Designing a minibinder against adenylate kinase

The target is adenylate kinase from the Parcubacteria group.

Target sequence: MDTKIYVAGKICSGKSTLAKKIAEHTGYPLISFGGILKDHLVRSDIPVTRESLQRIGQELIDQLGYDGFLRWSIEHSPQIQWNGPLIVDGLRHGTIYIRLVGLFPRGVLVYCVCDLGTQLARLMTRDQLDENDARETLSHETEQYVSELEASANLFFRPGDLADDFLAQLDALIKQQQ

Starting binder: SEEVKRLLEKMAIYLFKVIMDINKLIRISINLLENPEGLSEEELEGVRKALAFFRRQFSKYFEMYEAVQEALKRQ

In silico complex, binder last:
């Protein structure tokens, strides 16, 4: 009824594609923090680029802190019923996840697993980087916050998993939140 | 130092796990209060007191987690 589905994973792991499949399956609305920032830039007539999204996201965190960024994000997504069923994509910070869990105790954390080689290939293509630059980009992701989310995940989507089996397990976990 | 940074990273991971386990207790407490069949009024009052205690512990451990994260920024 009010269960959140949180989708996490490393950069270029396929987590956003998985989030869309979950949304199609559940009928739950899908929100991402990146999407909220994108909508804000559009309303402000600022061109949306990877650079501008990264800049505004970091500026908000620097000015408001993580708690302030979460409050700002809720205020800037008024079409979303945060008290209802919702898929949340774009989690990158343990502090934000802990605050969401404190506000909405019923939730399922899904972690999208991807091997390093696949991540590198996707990142090199997406950002037009050579292997060394792509490896450096991936190394900036702190192992700590990824370890925290991975260690707390209720369900994993791994290479080779069948989508129908995964979605059936997700349905069972959502039912268990009641 | 690198040793201090490593210890703080470990502490943050353990605090995160403790916070998530406290949340499981909060969720179970809420579910019992919403589906109270088979529980006496005395048992339900016990669950209400436990929920209040778990919520206080959640906040306390989150403050510790935030303090560790601030210390990590200085490393």
């Amino acid at each position: 009824m009010d269960t959140k589905i949180y989708v996490a994973g490393k950069i270029c792991s396929g987590k956003s594609t998985l989030a869309k499949k979950i949304a199609e399956h559940t009928g739950y609305p899908l929100i991402s923090f990146g999407g909220i920032l994108k909508d804000h830039l559009v309303r402000s007539d600022i061109p949306v680029t990877r650079e501008s999204l990264q800049r505004i996201g970091q500026e908000l965190i620097d000015q408001l802190g993580y708690d302030g960024f979460l409050r700002w994000s809720i205020e800037h997504s008024p079409q979303i019923q945060w008290n209802g069923p919702l898929i949340v994509d774009g989690l990158r910070h343990g502090t934000i996840y802990i605050r969401l869990v404190g506000l909405f105790p019923r939730g399922v954390l899904v972690y999208c697993v991807c091997d390093l080689g696949t991540q590198l290939a996707r990142l090199m293509t997406r950002d037009q980087l050579d292997e060394n630059d792509a490896r450096e980009t991936l190394s900036h992701e702190t192992e700590q916050y990824v370890s925290e989310l991975e260690a707390s995940a209720n369900l994993f989507f791994r290479p080779g998993d069948l989508a129908d089996d995964f979605l059936a397990q997700l349905d069972a976990l959502i039912k268990q939140q009641q | 130092s690198e040793e201090v940074k490593r210890l703080l990273e470990k502490m943050a991971i353990y605090l995160f796990k403790v916070i998530m386990d406290i949340n499981k207790l909060i969720r179970i407490s809420i579910n019992l209060l919403e589906n109270p069949e088979g529980l006496s009024e005395e048992e339900l009052e016990g669950v209400r007191k436990a929920l209040a205690f778990f919520r206080r512990q959640f906040s306390k451990y989150f403050e510790m987690y935030e303090a560790v994260q601030e210390a990590l920024k200085r490393q």

Every structure and binding effect reported here comes from prediction, not measurement.

Mutant 1. The starting design is the first incumbent, or best so far. Binder Phe16, in helix 1, rests against the target's Gly94, Tyr97, Ile98, Glu148 and Ser152, while Leu72, in helix 2, grazes target Gln144. Does swapping Phe16 to Tyr and Leu72 to Tyr improve predicted binding? Result: No, it makes it worse. Tyr16 hydrogen-bonds to Ser152 but otherwise keeps only Ile98, Tyr72 finds no lasting partner, and binder Tyr65 loses target Thr95. The added hydroxyl at 16 may unsettle the ring, though either swap could contribute.

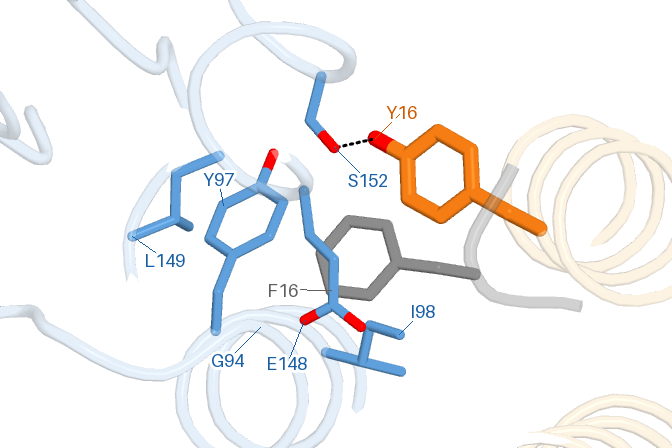
Phe16 to Tyr near target Tyr97, Ile98 and Ser152, with the old side chain gray, the new one orange and target residues blue. Only one of the repeated predictions is pictured each time, with dashes for its possible hydrogen bonds; the description keeps to bonds found in a majority of the models.

Mutant 2. In binder helix 1, Ile26 brushes target Pro105, and Asn31 hydrogen-bonds to target Arg106 and the backbone of Gln177. Would Ile26 to Trp with Asn31 to Glu be expected to improve on the incumbent? Result: No, a large setback, with no reliable placement of the binder. Tryptophan may be too bulky beside the target's loop, and glutamate cannot donate hydrogen bonds as an amide does.

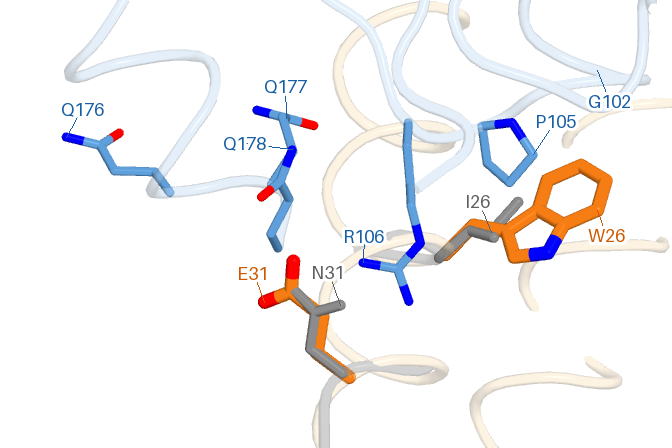
Asn31 to Glu and Ile26 to Trp beside target Pro105, Arg106 and Gln177.

Mutant 3. Binder Ala67, in helix 2, has no consistent target contact. Is Ala67 to Gly predicted to be affinity-enhancing, affinity-reducing or affinity-neutral? Result: Affinity-neutral, so the incumbent stays. Glycine makes no contact either, and its usual cost to helix stability does not show here.

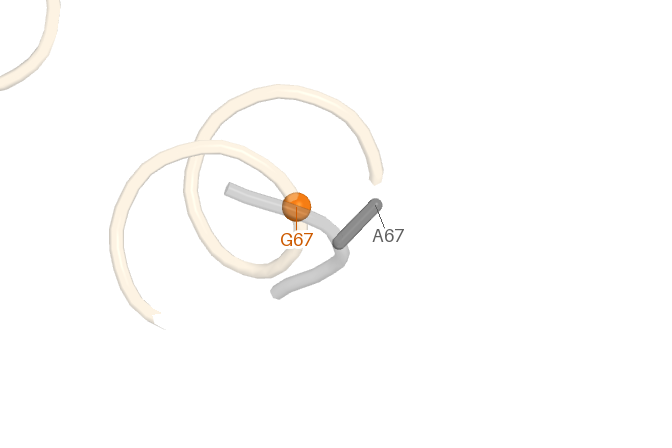
Ala67 to Gly, with no target residue near enough to draw.

Mutant 4. Binder Met20, in helix 1, lies against target Tyr97 and Ile98. Is predicted binding gained or reduced with Met20 to Glu? Result: Sharply reduced, and the complex can no longer be modelled with confidence. This lone swap probably forces a charge onto a hydrophobic patch, where it would shed water without gaining a partner.

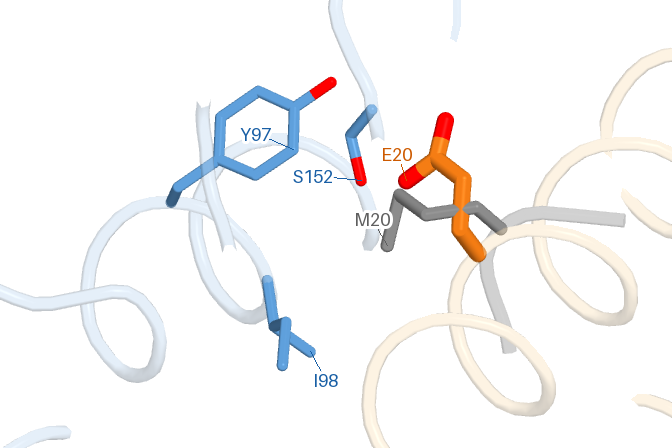
Met20 to Glu beside target Tyr97 and Ile98.

Mutant 5. Take binder Met20 again, on target Tyr97 and Ile98, along with Asn31, bonded to target Arg106 and Gln177. Where does Met20 to Ser with Asn31 to Asp land in the predictions, relative to the incumbent? Result: Far below it, without a trustworthy binding arrangement. Serine is probably too small and polar to cover the patch, and aspartate lacks the amide donor. Either loss might be enough.

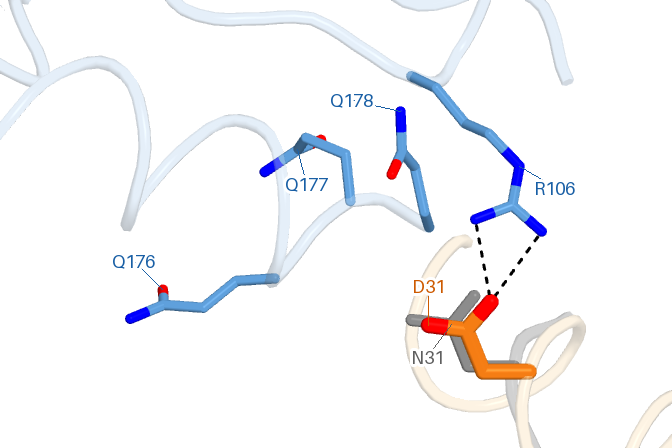
Asn31 to Asp near target Arg106 and Gln177.

Mutant 6. In binder helix 1, Ile13 just reaches target Glu148, and Ile28 has no regular target partner. With Ile13 to Val and Ile28 to Lys, is the mutant predicted to bind more tightly than the incumbent? Result: Yes, more tightly, and it becomes the incumbent. Val13 still only skims Glu148 and Lys28 stays off the target, so the contacts do not explain the gain.

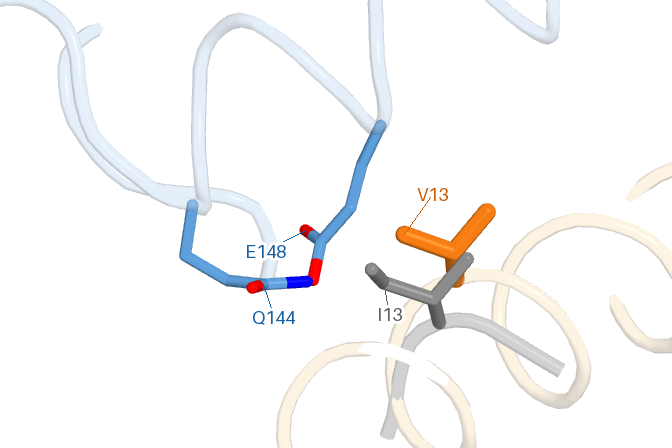
Ile13 to Val near target Gln144 and Glu148.

Mutant 7. Binder Gln69, in helix 2, hydrogen-bonds to target Glu148. Does Gln69 to His improve modelled binding? Result: Yes, and the swap is carried forward. His69 keeps that bond and also leans against target Gln144 and Tyr145, while binder Lys17 picks up target Ala151. The ring likely helps by adding a flat contact surface while still supplying a hydrogen-bond donor.

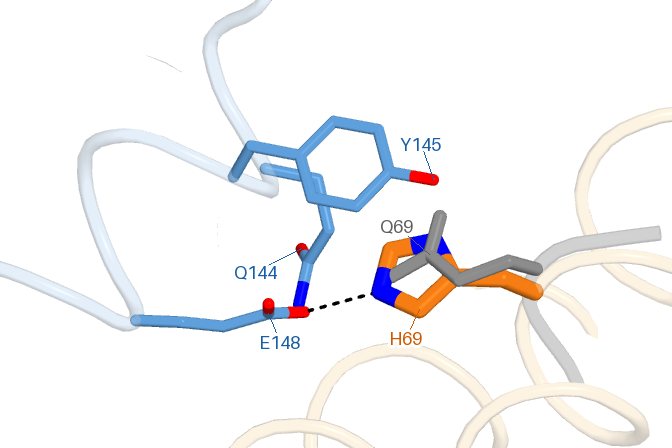
Gln69 to His with target Gln144, Tyr145 and Glu148.

Mutant 8. In binder helix 1, Lys17 touches target Ala151 and Ile30 touches target Pro105. Would Lys17 to Glu with Ile30 to Pro be a predicted improvement? Result: No, a major setback. Glu17 keeps Ala151, but Pro30 leaves the target. Binder Ile26 loses Pro105, and Asn23 loses both its bond to that residue's backbone and its contact with target Val101. Binder Arg27 gains Pro105 and Met20 gains Val101, apparently too little to compensate. Proline distorting the helix is the likelier cause, though it is not tested alone.

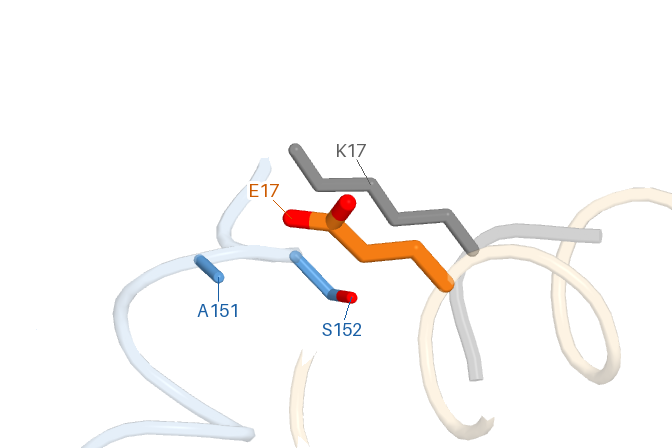
Lys17 to Glu near target Ala151 and Ser152.

Mutant 9. Binder Glu34, in helix 1, forms a salt bridge with target Arg106, and Glu66, in helix 2, forms one with target Arg99. How should the predicted effect on affinity of Glu34 to Asp with Glu66 to Tyr be classed? Result: Affinity-neutral, and neither swap is kept. Asp34 preserves its bridge, while the binder's new tyrosine gives up Arg99 and meets the target's own Tyr66. Aromatic contact may roughly repay the lost charge pair.

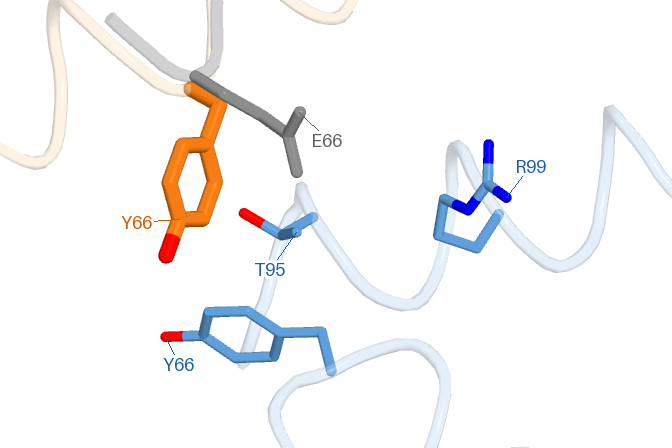
Binder Glu66 to Tyr with target Tyr66, Thr95 and Arg99.

Mutant 10. Binder Phe16 sits among target Gly94, Tyr97, Ile98, Glu148, Leu149 and Ser152. Asn23, further along helix 1, touches target Val101 and hydrogen-bonds to the Pro105 backbone. Is computed binding gained or reduced with Phe16 to Glu and Asn23 to Leu? Result: Greatly reduced, leaving the binder's position uncertain. Glutamate would bring negative charge into a largely nonpolar site beside Glu148, and leucine cannot make the hydrogen bond. Both plausibly hurt.

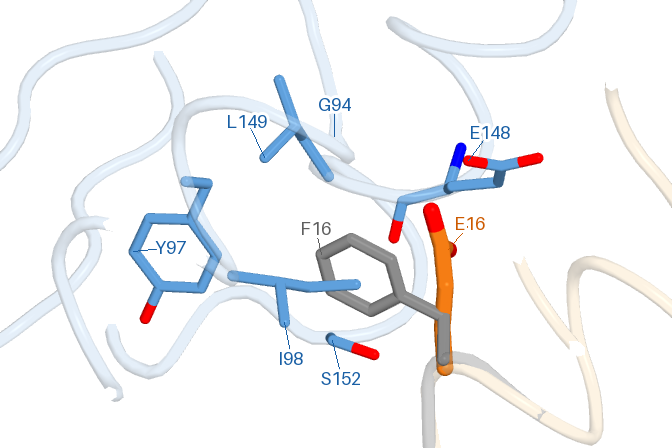
Phe16 to Glu, laid onto the earlier design's pose, among target Tyr97, Ile98, Glu148 and Leu149.

Mutant 11. In binder helix 1, Ile19 contacts target Ile98, while Arg27 lies along target Arg106 and hydrogen-bonds to Gln177 and the Gln176 backbone. Where is Ile19 to Thr with Arg27 to Val predicted to land against the incumbent? Result: Above it, and both swaps are kept. Thr19 hardly reaches Ile98, and Val27 nestles against target Pro105 and Arg106. Binder Met20 gains target Ile98 and Val101, Asn23 settles against Pro105, and Lys17 leaves target Ala151. Smaller side chains may let the helix seat better, and removing a positive charge beside Arg106 may help, but the credit cannot be divided.

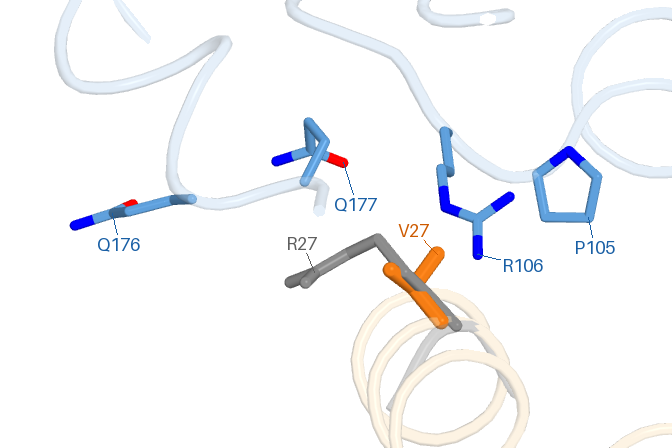
Arg27 to Val near target Pro105, Arg106, Gln176 and Gln177.

Mutant 12. Binder Val27 now rests on target Pro105 and Arg106, and Glu34 pairs with that same arginine. With Val27 to Phe and Glu34 to Asp, is binding expected to be tighter? Result: No, much less tight. Phe27 touches the same residues, but Asp34 loses the salt bridge, and binder Asn23 and Ile26 come away from Pro105. Binder Lys17 and Thr19 gain contact with target Ala151 and Ile98, respectively. Since Asp34 held its bridge in mutant 9, the bulky ring may be prying this end of the helix away.

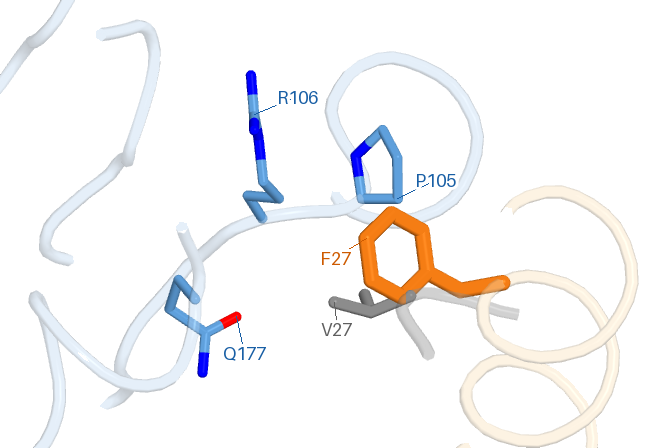
Val27 to Phe beside target Pro105 and Arg106.

Mutant 13. Binder Phe58, in helix 2, covers target Ile98, Val101 and Gly102. Does Phe58 to Ser improve predicted binding? Result: No, it makes it far worse, and no dependable complex emerges. Glycine leaves room on the target helix for a large ring, and serine probably leaves that space empty and the neighbouring hydrophobic residues uncovered.

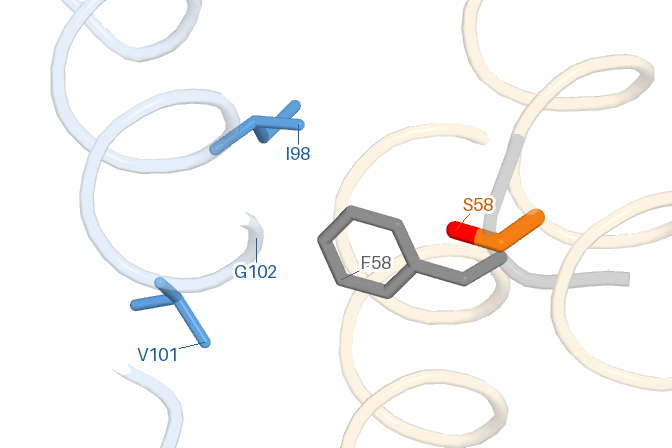
Phe58 to Ser opposite target Ile98, Val101 and Gly102.

Mutant 14. Binder Phe16 fills its site between target Tyr97, Ile98 and Leu149, and Phe62, in helix 2, contacts target Thr95, Ile98 and Arg99. Would Phe16 to Lys with Phe62 to Ile be expected to improve on the incumbent? Result: No, a setback. Lys16 hydrogen-bonds to target Ser152 and the Glu148 backbone and still touches Ile98, but gives up Gly94, Tyr97 and Leu149. Ile62 loses Thr95, binder Met20 loses Ile98, and binder Glu9 releases target Gln144. The new polar bonds seem a poor trade for broad aromatic coverage.

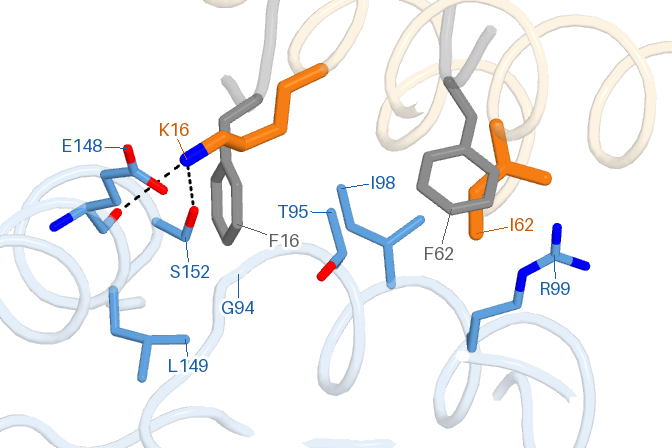
Phe16 to Lys and Phe62 to Ile near target Thr95, Ile98, Glu148 and Ser152.

Mutant 15. Binder Glu34 bridges to target Arg106. Tyr65, in helix 2, lies over target Gly94, Thr95 and Ile98 and hydrogen-bonds to Glu148. Is Glu34 to Arg with Tyr65 to His predicted to enhance affinity, reduce it or leave it alone? Result: It is strongly affinity-reducing. Arg34 puts like charge beside Arg106, and His65 keeps Ile98 and the Glu148 bond but loses Gly94 and Thr95. Binder Glu66 trades its bridge to target Arg99 for contact with Thr95, and Asn31 loses contact with target Gln178. Repulsion and a smaller ring probably both contribute.

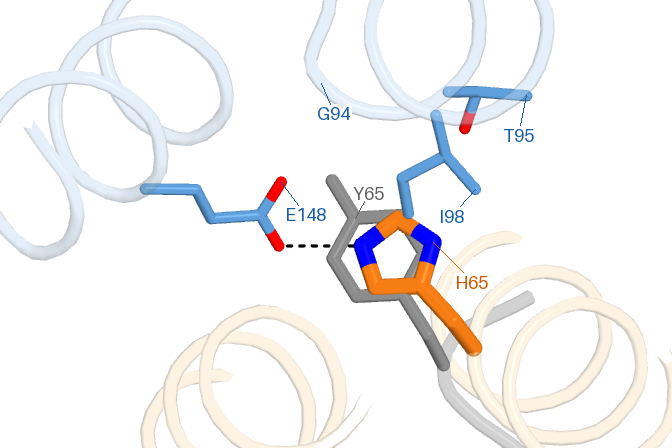
Tyr65 to His with target Gly94, Thr95, Ile98 and Glu148.

Mutant 16. Consider binder Tyr65 by itself, with its ring on target Gly94, Thr95 and Ile98 and its hydrogen bond to Glu148. Is modelled binding gained or reduced with Tyr65 to Gln? Result: Reduced. Gln65 retains only the hydrogen bond, and binder Glu66 again loses its bridge to target Arg99. The bond alone seems insufficient without the ring's contact surface.

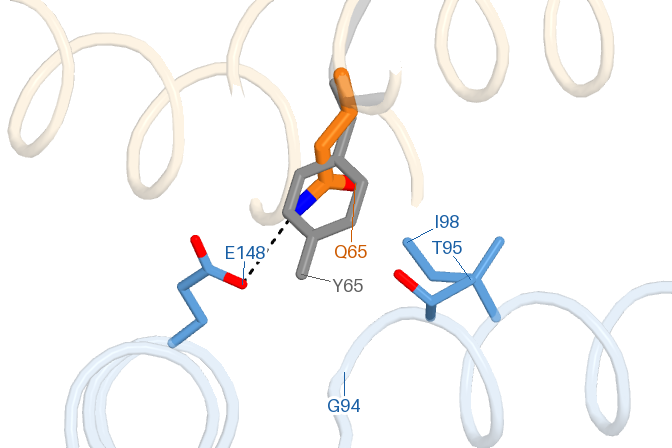
Tyr65 to Gln near target Gly94, Thr95, Ile98 and Glu148.

Mutant 17. Binder Val13, in helix 1, now sits against target Glu148. Where does Val13 to Leu land in predicted binding, relative to the incumbent? Result: On par, so valine stays. Leucine makes the same contact, suggesting that the extra carbon finds nothing useful to fill.

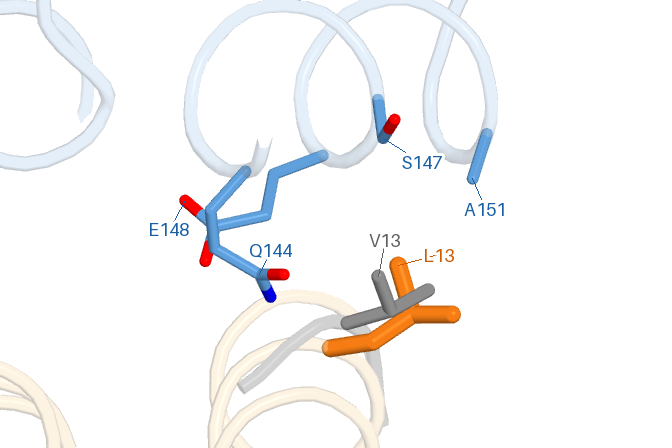
Val13 to Leu near target Gln144, Ser147 and Glu148.

Mutant 18. Binder Phe16 contacts target Gly94, Tyr97, Ile98, Glu148, Leu149 and Ser152. With Phe16 to Tyr as the only swap, is the mutant predicted to bind more tightly? Result: No, less tightly. Tyr16 keeps most of those neighbours and hydrogen-bonds to Ser152, but loses Leu149, and binder Met20 loses Ile98. As with lysine in mutant 14, a polar group bonding to Ser152 appears to come at the expense of a close hydrophobic fit.

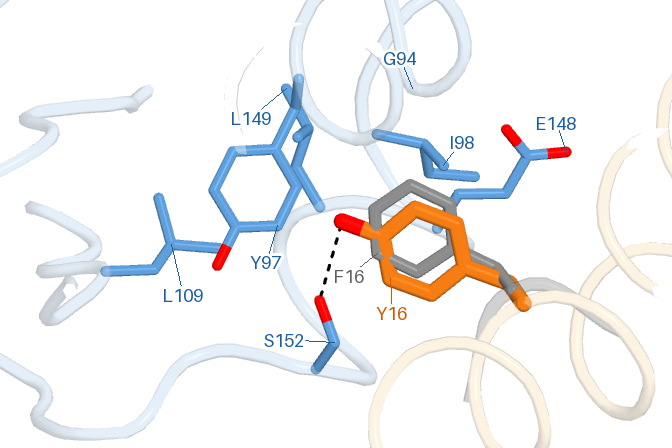
Phe16 to Tyr among target Tyr97, Ile98, Leu109, Leu149 and Ser152.

The best design overall is mutant 11, which carries Ile13 to Val, Ile19 to Thr, Arg27 to Val, Ile28 to Lys and Gln69 to His. It is predicted to bind far better than the start, with a confidently modelled interface.

Final binder: SEEVKRLLEKMAVYLFKVTMDINKLIVKSINLLENPEGLSEEELEGVRKALAFFRRQFSKYFEMYEAVHEALKRQ

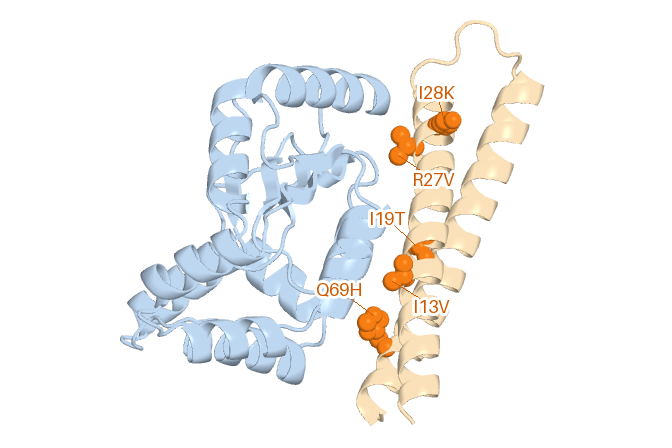
The final complex, with the target pale blue, the binder pale orange and side chains that differ from the start as orange spheres.

What does this target want from a binder? The predictions favor hydrophobic coverage of the target helix around Tyr97, Ile98 and Val101, supplied by binder Phe16, Met20, Phe58, Phe62 and Tyr65. Single swaps support phenylalanine at 16 and 58, methionine at 20 and tyrosine at 65, while Phe62 is changed only in combination. At 69 they favor histidine, which adds contact while joining Tyr65 in hydrogen-bonding to target Glu148.

Around the target's Pro105 and Arg106 loop, the favored design uses modest nonpolar side chains at binder positions 26, 27 and 30, amides at 23 and 31, and an acid at 34, although all the evidence here comes from paired swaps. Binder positions 13, 66 and 67 appear more forgiving. The predictions argue against charged or small polar residues in the hydrophobic centre, and against trading close contact for a hydrogen bond. More tentatively, they disfavor bulky rings at 26 or 27, proline within helix 1, and positive charge facing target Arg106.